Editing a nanobody against a Fructobacillus fructosus protein

The target was a DDE-type integrase/transposase/recombinase from Fructobacillus fructosus.

Target sequence: MTKKYRKPVTEVLYAQGPNLIKQLDDQSGVWSADVTYIRVPSGQYMYFGTVYDPENRKVLAHKLSPIRDGRFVSDILVEALKRHQKPAYLHTDMGSEYTSSVFENLLATNHIRHSYS

Starting nanobody, numbered sequentially along the chain: QVQLVESGGGLVQAGGSLRLSCAASGFTDDILGTYWYRQAPGKEREWVAAIYTSDGYTEYADSVKGRFTISRDNAKNTVYLQMNSLKPEDTAVYYCYVFSLDDYWGQGTQVTVSA

Co-folded model of the target and the binder:
Amino acid sequence: MTKKYRKPVTEVLYAQGPNLIKQLDDQSGVWSADVTYIRVPSGQYMYFGTVYDPENRKVLAHKLSPIRDGRFVSDILVEALKRHQKPAYLHTDMGSEYTSSVFENLLATNHIRHSYS
Amino acid sequence: QVQLVESGGGLVQAGGSLRLSCAASGFTDDILGTYWYRQAPGKEREWVAAIYTSDGYTEYADSVKGRFTISRDNAKNTVYLQMNSLKPEDTAVYYCYVFSLDDYWGQGTQVTVSA
Repeated sequence: MTKKYRKPVTEVLYAQGPNLIKQLDDQSGVWSADVTYIRVPSGQYMYFGTVYDPENRKVLAHKLSPIRDGRFVSDILVEALKRHQKPAYLHTDMGSEYTSSVFENLLATNHIRHSYS
Repeated sequence: QVQLVESGGGLVQAGGSLRLSCAASGFTDDILGTYWYRQAPGKEREWVAAIYTSDGYTEYADSVKGRFTISRDNAKNTVYLQMNSLKPEDTAVYYCYVFSLDDYWGQGTQVTVSA
């Protein structure tokens, strides 16, 4: 339980930051959502979910949870929508959390198109 | 600016109780979680307990499980560590560690448990 345990979340963010910023910088009206698996100091693994705006290079919402499901990713998107003007597209992978009915219904209700990689 | 204010430390007899507080302010991103660490003289800092904001999930080190309880008051943006059945080996400086996209350490509060 040394100082290396204080780094898992922040090191994951920094390790992925340059690629996310560079790759998505040119896509106006697009948000991205992603889930990363990290190890916390207890030795447990946690899911870190984000909704990211590449045009403005900003993480719009984020959560940490032991559970990775459609509710988890939907709650993150809801928080982003409360604080920011909606995108035309939300880009994700084909993970079961992002293809869940709760998540797809959230996009449809808000008139956001789902873009898959 | 981010501020963490720890309080609640002190001198207590073995078997007694204390409640530590970690009040957080000035965060611009949602807080992901709060951990308590402790460091006894001559020893390395060790993790004690965790609470995660999203689901309220909690974790404890084996040495404190069943005796300590971590909790959060969302209205006050404050995390507590209720320490019951205190033992002399719980004597340490206790630090809160709060993280969002960045991480922050408190200054520490001394807990001393006399035999």

All structures and binding changes here came from a model's predictions of each interface, not from measurements.

1. The edit S54I, in the binder's CDR2, scored below the starting design. It replaced a small polar side chain with a branched hydrophobic one. Neither design could be placed reliably on the target, so no contacts explained the drop. The starting design remained the reference, the best design so far and the basis for the next variant.

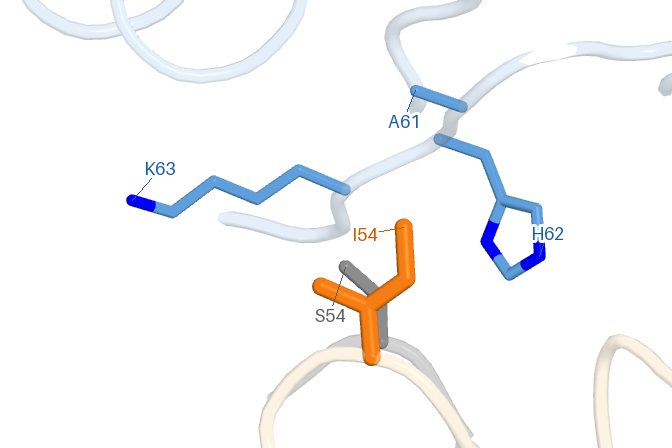
Binder edit S54I near target A61, H62 and K63, with the old binder laid onto the new pose, the old side chain gray, the new one orange and target residues blue. These views use one predicted model apiece and draw its polar contacts as dashes; the text follows the consensus of the predictions, so the two can differ.

2. With D30H in CDR1 and Y57G in CDR2, computed binding went down. The binder lost a negative charge in one loop and an aromatic ring in the other. Its position on the target was still uncertain, leaving the cause open, and neither edit was kept.

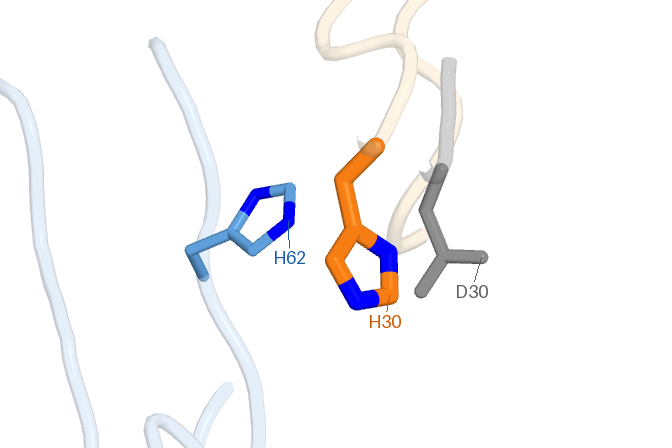
Binder edit D30H beside target H62, with the old binder laid onto the new pose.

3. D55H, in CDR2, came out ahead in the prediction and became the reference. The binder now had a defined pose, in which its H55 lightly brushed target S65, R71 and D75. Such faint contacts explained little on their own. Removing a negative charge near target D75 may have mattered more than adding the histidine ring.

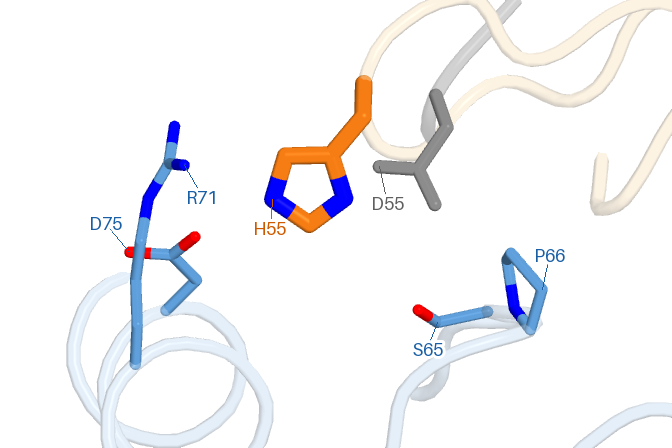
Binder edit D55H with target S65, P66, R71 and D75.

4. Y52R in CDR2 and Y97M in CDR3 together scored far below the reference and were dropped. Binder Y52 had rested against target M46 and L64, and binder Y97 against target P41, whereas the variant had no dependable pose. A charged arginine plausibly suited that hydrophobic surface poorly, although the loss of either ring could have contributed.

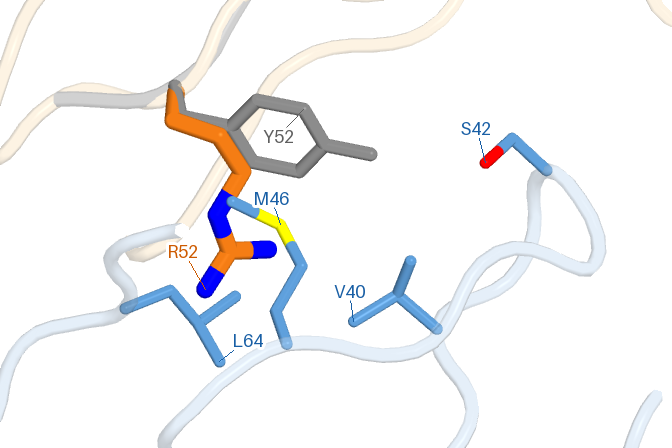
Binder edit Y52R, laid onto the earlier design's pose, with target V40, S42, M46 and L64.

5. The pair Y52F in CDR2 and L101I in CDR3 was predicted to destabilize the complex. In the reference, binder Y52 lay against target M46 and L64, and the backbone of binder L101 hydrogen-bonded to target K7 and T10. The edits only removed a hydroxyl and moved a side-chain branch, yet the binder's placement became uncertain. The contacts did not show why, and the reference stood.

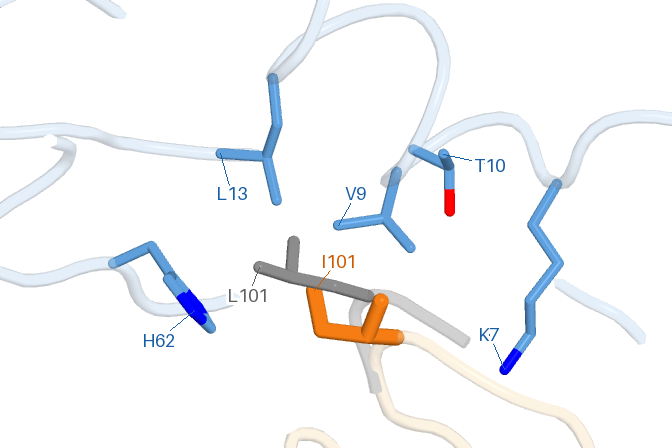
Binder edit L101I with target K7, V9, T10, L13 and H62.

6. Computed binding went up sharply with S54Y in CDR2, which was carried forward. The serine had touched target K63. The tyrosine kept that contact, extended to target S65, F72 and D75, and hydrogen-bonded to D75. Binder Y52 also gained contact with target V40 and a hydrogen bond to target S42, while binder Y57 left target P66. A broad ring with a polar tip probably suited this mixed aromatic and charged surface. Isoleucine, tried here in the starting design, had offered neither feature.

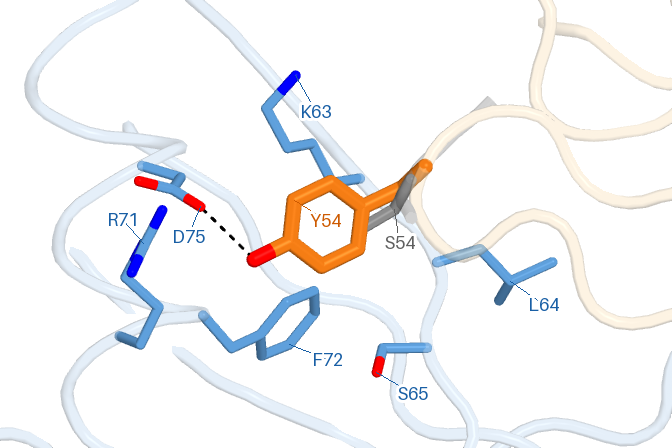
Binder edit S54Y with target K63, L64, S65, R71, F72 and D75.

7. A variant combining D30E in CDR1 with F99M in CDR3 scored above the reference and replaced it. Binder D30 had touched and hydrogen-bonded to target H62. The longer glutamate formed a salt bridge with target K63 and bonded to H62 through its own backbone, though it remained near the like charge of target E79. Binder F99 had leaned on target V40, P41 and L64, while methionine only grazed V40 and L64. Elsewhere, binder L101 reached target V59, and target S42 lost its contact with binder Y35 and its hydrogen bond with binder Y52. The salt bridge was a plausible source of the gain, but neither edit was tested alone.

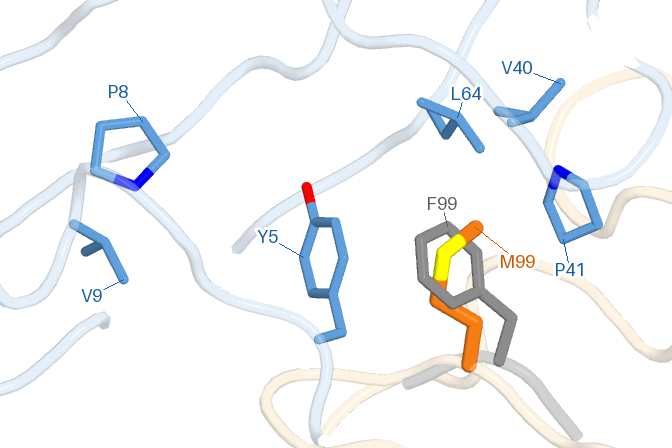
Binder edit F99M with target Y5, P8, V9, V40, P41 and L64.

8. Y52F and Y57I, both in CDR2, came out behind in the prediction and were not kept. Phenylalanine met target V40, M46 and L64 just as tyrosine had, while binder residue 57 shifted from target M46 to P66. New contacts from binder Y35 to target S42 and binder M99 to target V40 did not compensate. Both variants containing Y52F had now lost ground, suggesting a role for the hydroxyl, though each carried a second edit.

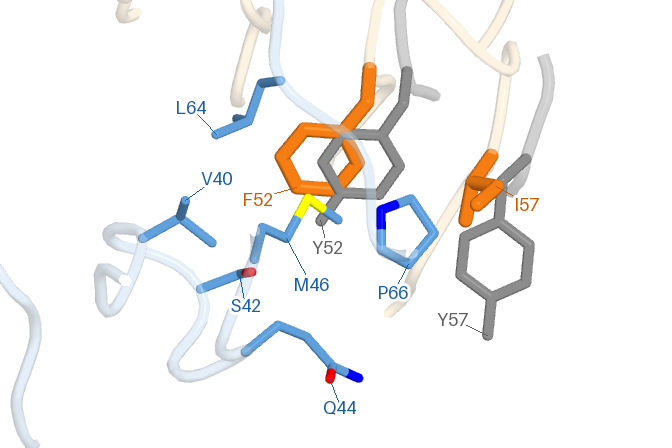
Binder edits Y52F and Y57I with target V40, S42, Q44, M46, L64 and P66.

9. S100G, in CDR3, left computed binding about unchanged. Serine and glycine each made only glancing contact with target H62, so the side chain apparently contributed little to the interface. The reference kept its serine.

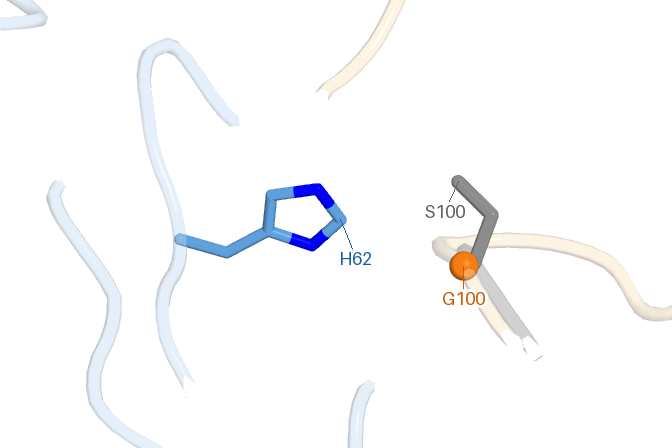
Binder edit S100G beside target H62.

10. G56S in CDR2 with L101I in CDR3 scored about level with the reference, and neither was adopted. Binder residue 56 had no lasting contact with the target in either form. At binder position 101, isoleucine sat against target V59 and H62 as leucine had. That site seemed to accept either shape, at least in this background.

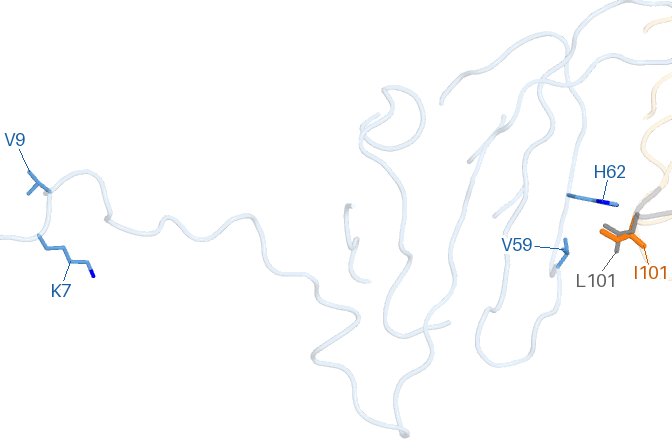
Binder edit L101I with target K7, V9, V59 and H62.

11. L32D in CDR1 and H55S in CDR2 were together predicted to stabilize the complex, and this variant became the reference. Binder L32 had nestled against target F48, H62, K63 and L64. The aspartate kept the L64 contact and hydrogen-bonded to H62. At binder position 55, serine retained the histidine's contact with target P66 but gave up S65, and binder M99 settled against target L64. A well-placed polar bond may have outweighed the lost packing, or the smaller residue at 55 may have fitted better; the pair did not separate these possibilities.

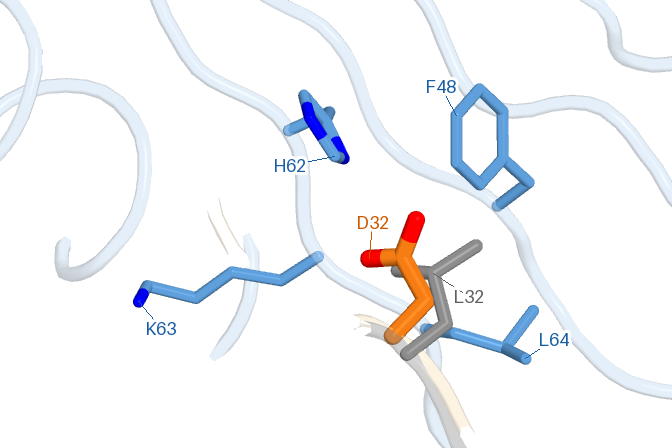
Binder edit L32D with target F48, H62, K63 and L64.

12. The edits Y35L in CDR1 and D102S in CDR3 came out roughly even with the reference, which was retained. Leucine preserved the tyrosine's contact with target P41, suggesting that a ring was not essential there. Binder residue 102 made no consistent contact before or after. Binder E30 gained contacts with target A61 and H62, including a hydrogen bond to the H62 backbone, while binder Y57 lost target M46.

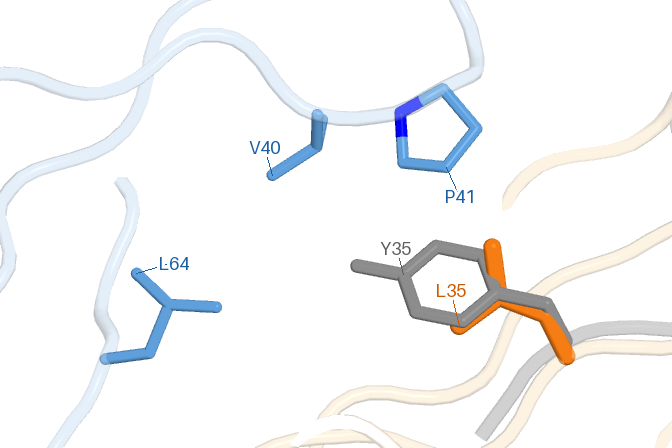
Binder edit Y35L with target V40, P41 and L64.

13. L101V, in CDR3, lowered computed binding and was discarded. Leucine had spanned target V59 and H62, but the shorter valine reached only H62. Isoleucine had held both in variant 10 without a clear penalty, so reach toward the hydrophobic V59 probably mattered more than branching.

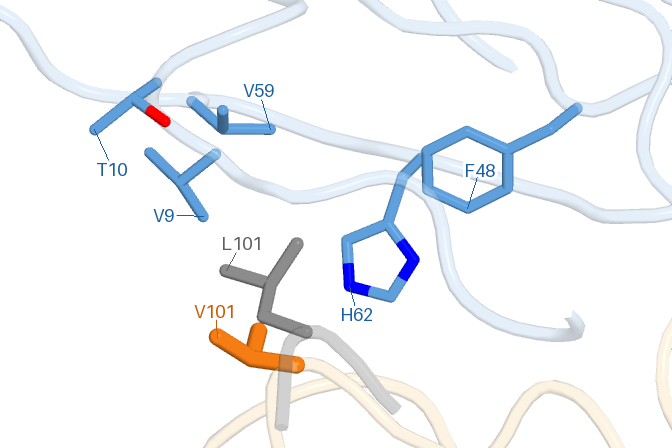
Binder edit L101V with target V9, T10, F48, V59 and H62.

14. With Y52W and Y54V in CDR2, the variant fell far behind in the prediction, and the reference stood. Binder Y52 had covered target V40, M46 and L64, and binder Y54 had engaged target K63, S65, F72 and D75. After the edits, no reliable pose remained. Valine lacked the tyrosine's reach and its hydroxyl for D75, and tryptophan may have been too bulky, but their shares of the loss were unknown.

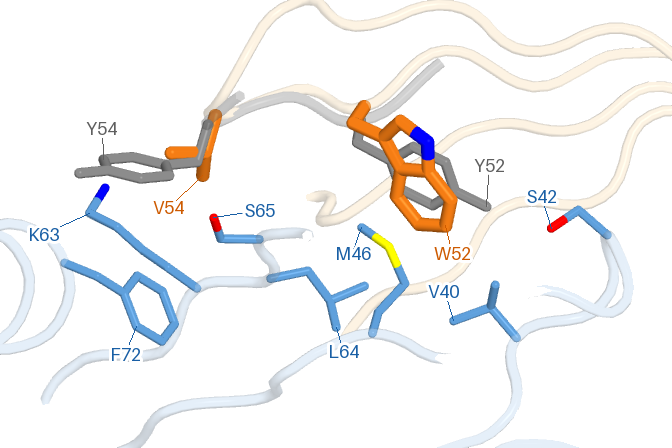
Binder edits Y52W and Y54V with target V40, S42, M46, K63, L64, S65 and F72.

15. Computed binding held about steady with E30Y in CDR1 and M99A in CDR3, so neither was carried forward. Binder residue 30 traded its salt bridge to target K63 for packing against that lysine, and no longer put a negative charge near target E79. Binder residue 99 exchanged target L64 for Y5, and binder D32 gained a hydrogen bond to the target L64 backbone. These gains and losses may have cancelled, and the salt bridge appeared replaceable.

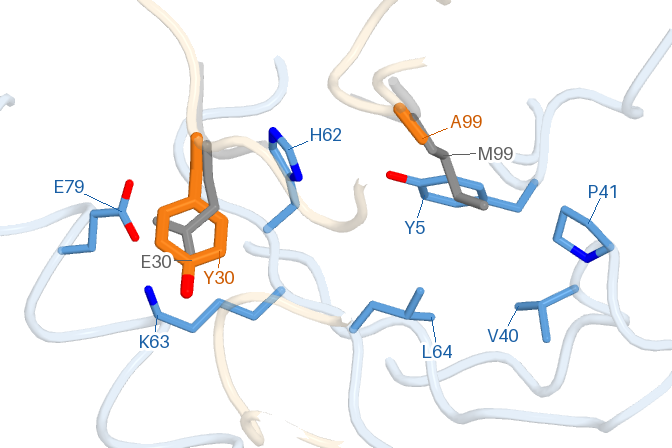
Binder edits E30Y and M99A with target Y5, V40, P41, H62, K63, L64 and E79.

16. Y54S and S55E, neighbours in CDR2, were predicted to destabilize the complex greatly and were rejected. Binder S54 still touched target K63 and S65 but lost F72 and D75, hydrogen bond included. Binder residue 55 swapped its contact with target P66 for a salt bridge to R71. Binder E30 gave up its bridge to target K63 for contact with A61 and H62 and a hydrogen bond to H62. Binder Y52 lost target V40, and binder Y57 lost target M46. The new salt bridge evidently did not offset these losses.

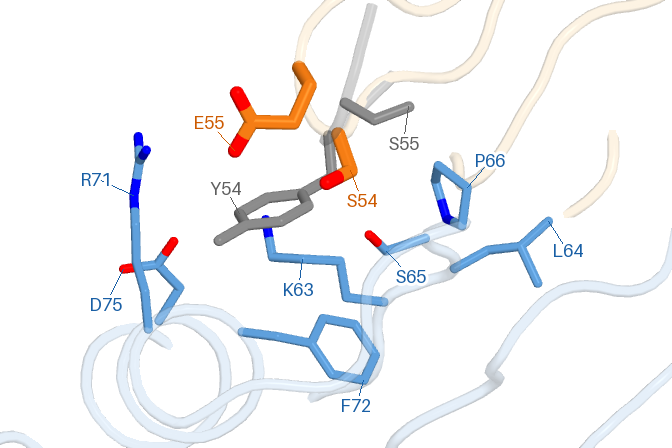
Binder edits Y54S and S55E with target K63, L64, S65, P66, R71, F72 and D75.

17. Y54S alone scored below the reference and was not kept. The serine merely skimmed target K63 and L64, without the tyrosine's packing against K63, S65, F72 and D75 or its hydrogen bond to D75. This isolated the tyrosine's value, in agreement with variant 6. The drop was smaller than in variant 16, suggesting that S55E had added harm there despite its salt bridge.

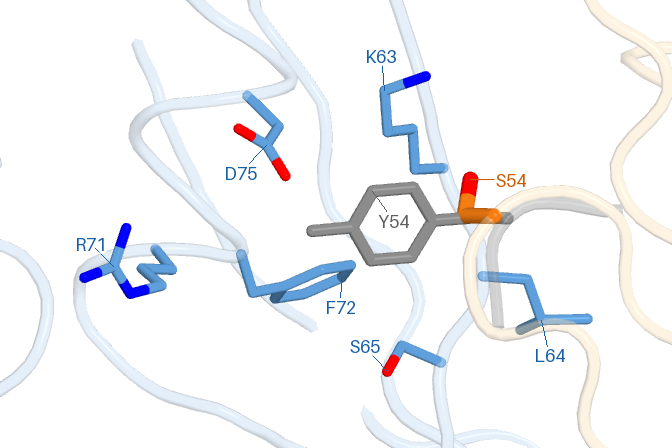
Binder edit Y54S with target K63, L64, S65, R71, F72 and D75.

The best design overall was variant 11, which scored far above the start and had a confidently predicted interface. It carried D30E, L32D, S54Y, D55S (by way of histidine) and F99M.

Final sequence: QVQLVESGGGLVQAGGSLRLSCAASGFTDEIDGTYWYRQAPGKEREWVAAIYTYSGYTEYADSVKGRFTISRDNAKNTVYLQMNSLKPEDTAVYYCYVMSLDDYWGQGTQVTVSA

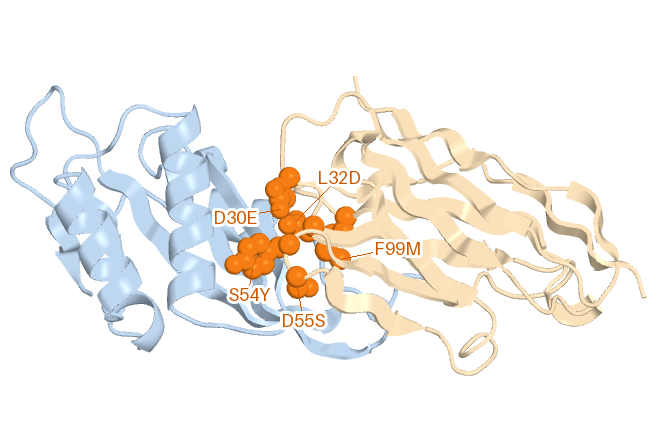
The whole final complex, with the target pale blue, the binder pale orange and the side chains that differ from the start as orange spheres.

Against this target, the predictions most clearly favored tyrosine at binder position 54, lying against target K63, S65 and F72 and hydrogen-bonding to D75. They also favored keeping binder Y52 on the hydrophobic patch of target V40, M46 and L64: every variant that replaced it fell behind, though always with a second edit. Binder position 101 did best with an aliphatic side chain long enough to reach target V59.

Around that core, the predictions favored two pairs of binder edits: aspartate at 32, bonding to target H62, with serine at 55 beside target P66; and glutamate at 30, bridging to target K63, with methionine at 99 on target L64. Tyrosine and alanine served about as well as the latter pair, and binder positions 35, 56, 100 and 102 tolerated the edits tried. Binder D29 on target H62, W47 on target S42, E59 on target S42 and Q44, and W105 on target T2 also lined the interface but went untested. The predictions argued against small or aliphatic residues at binder position 54 and valine at 101 and, less firmly, against an acidic residue at 55 or losing the tyrosine at 57.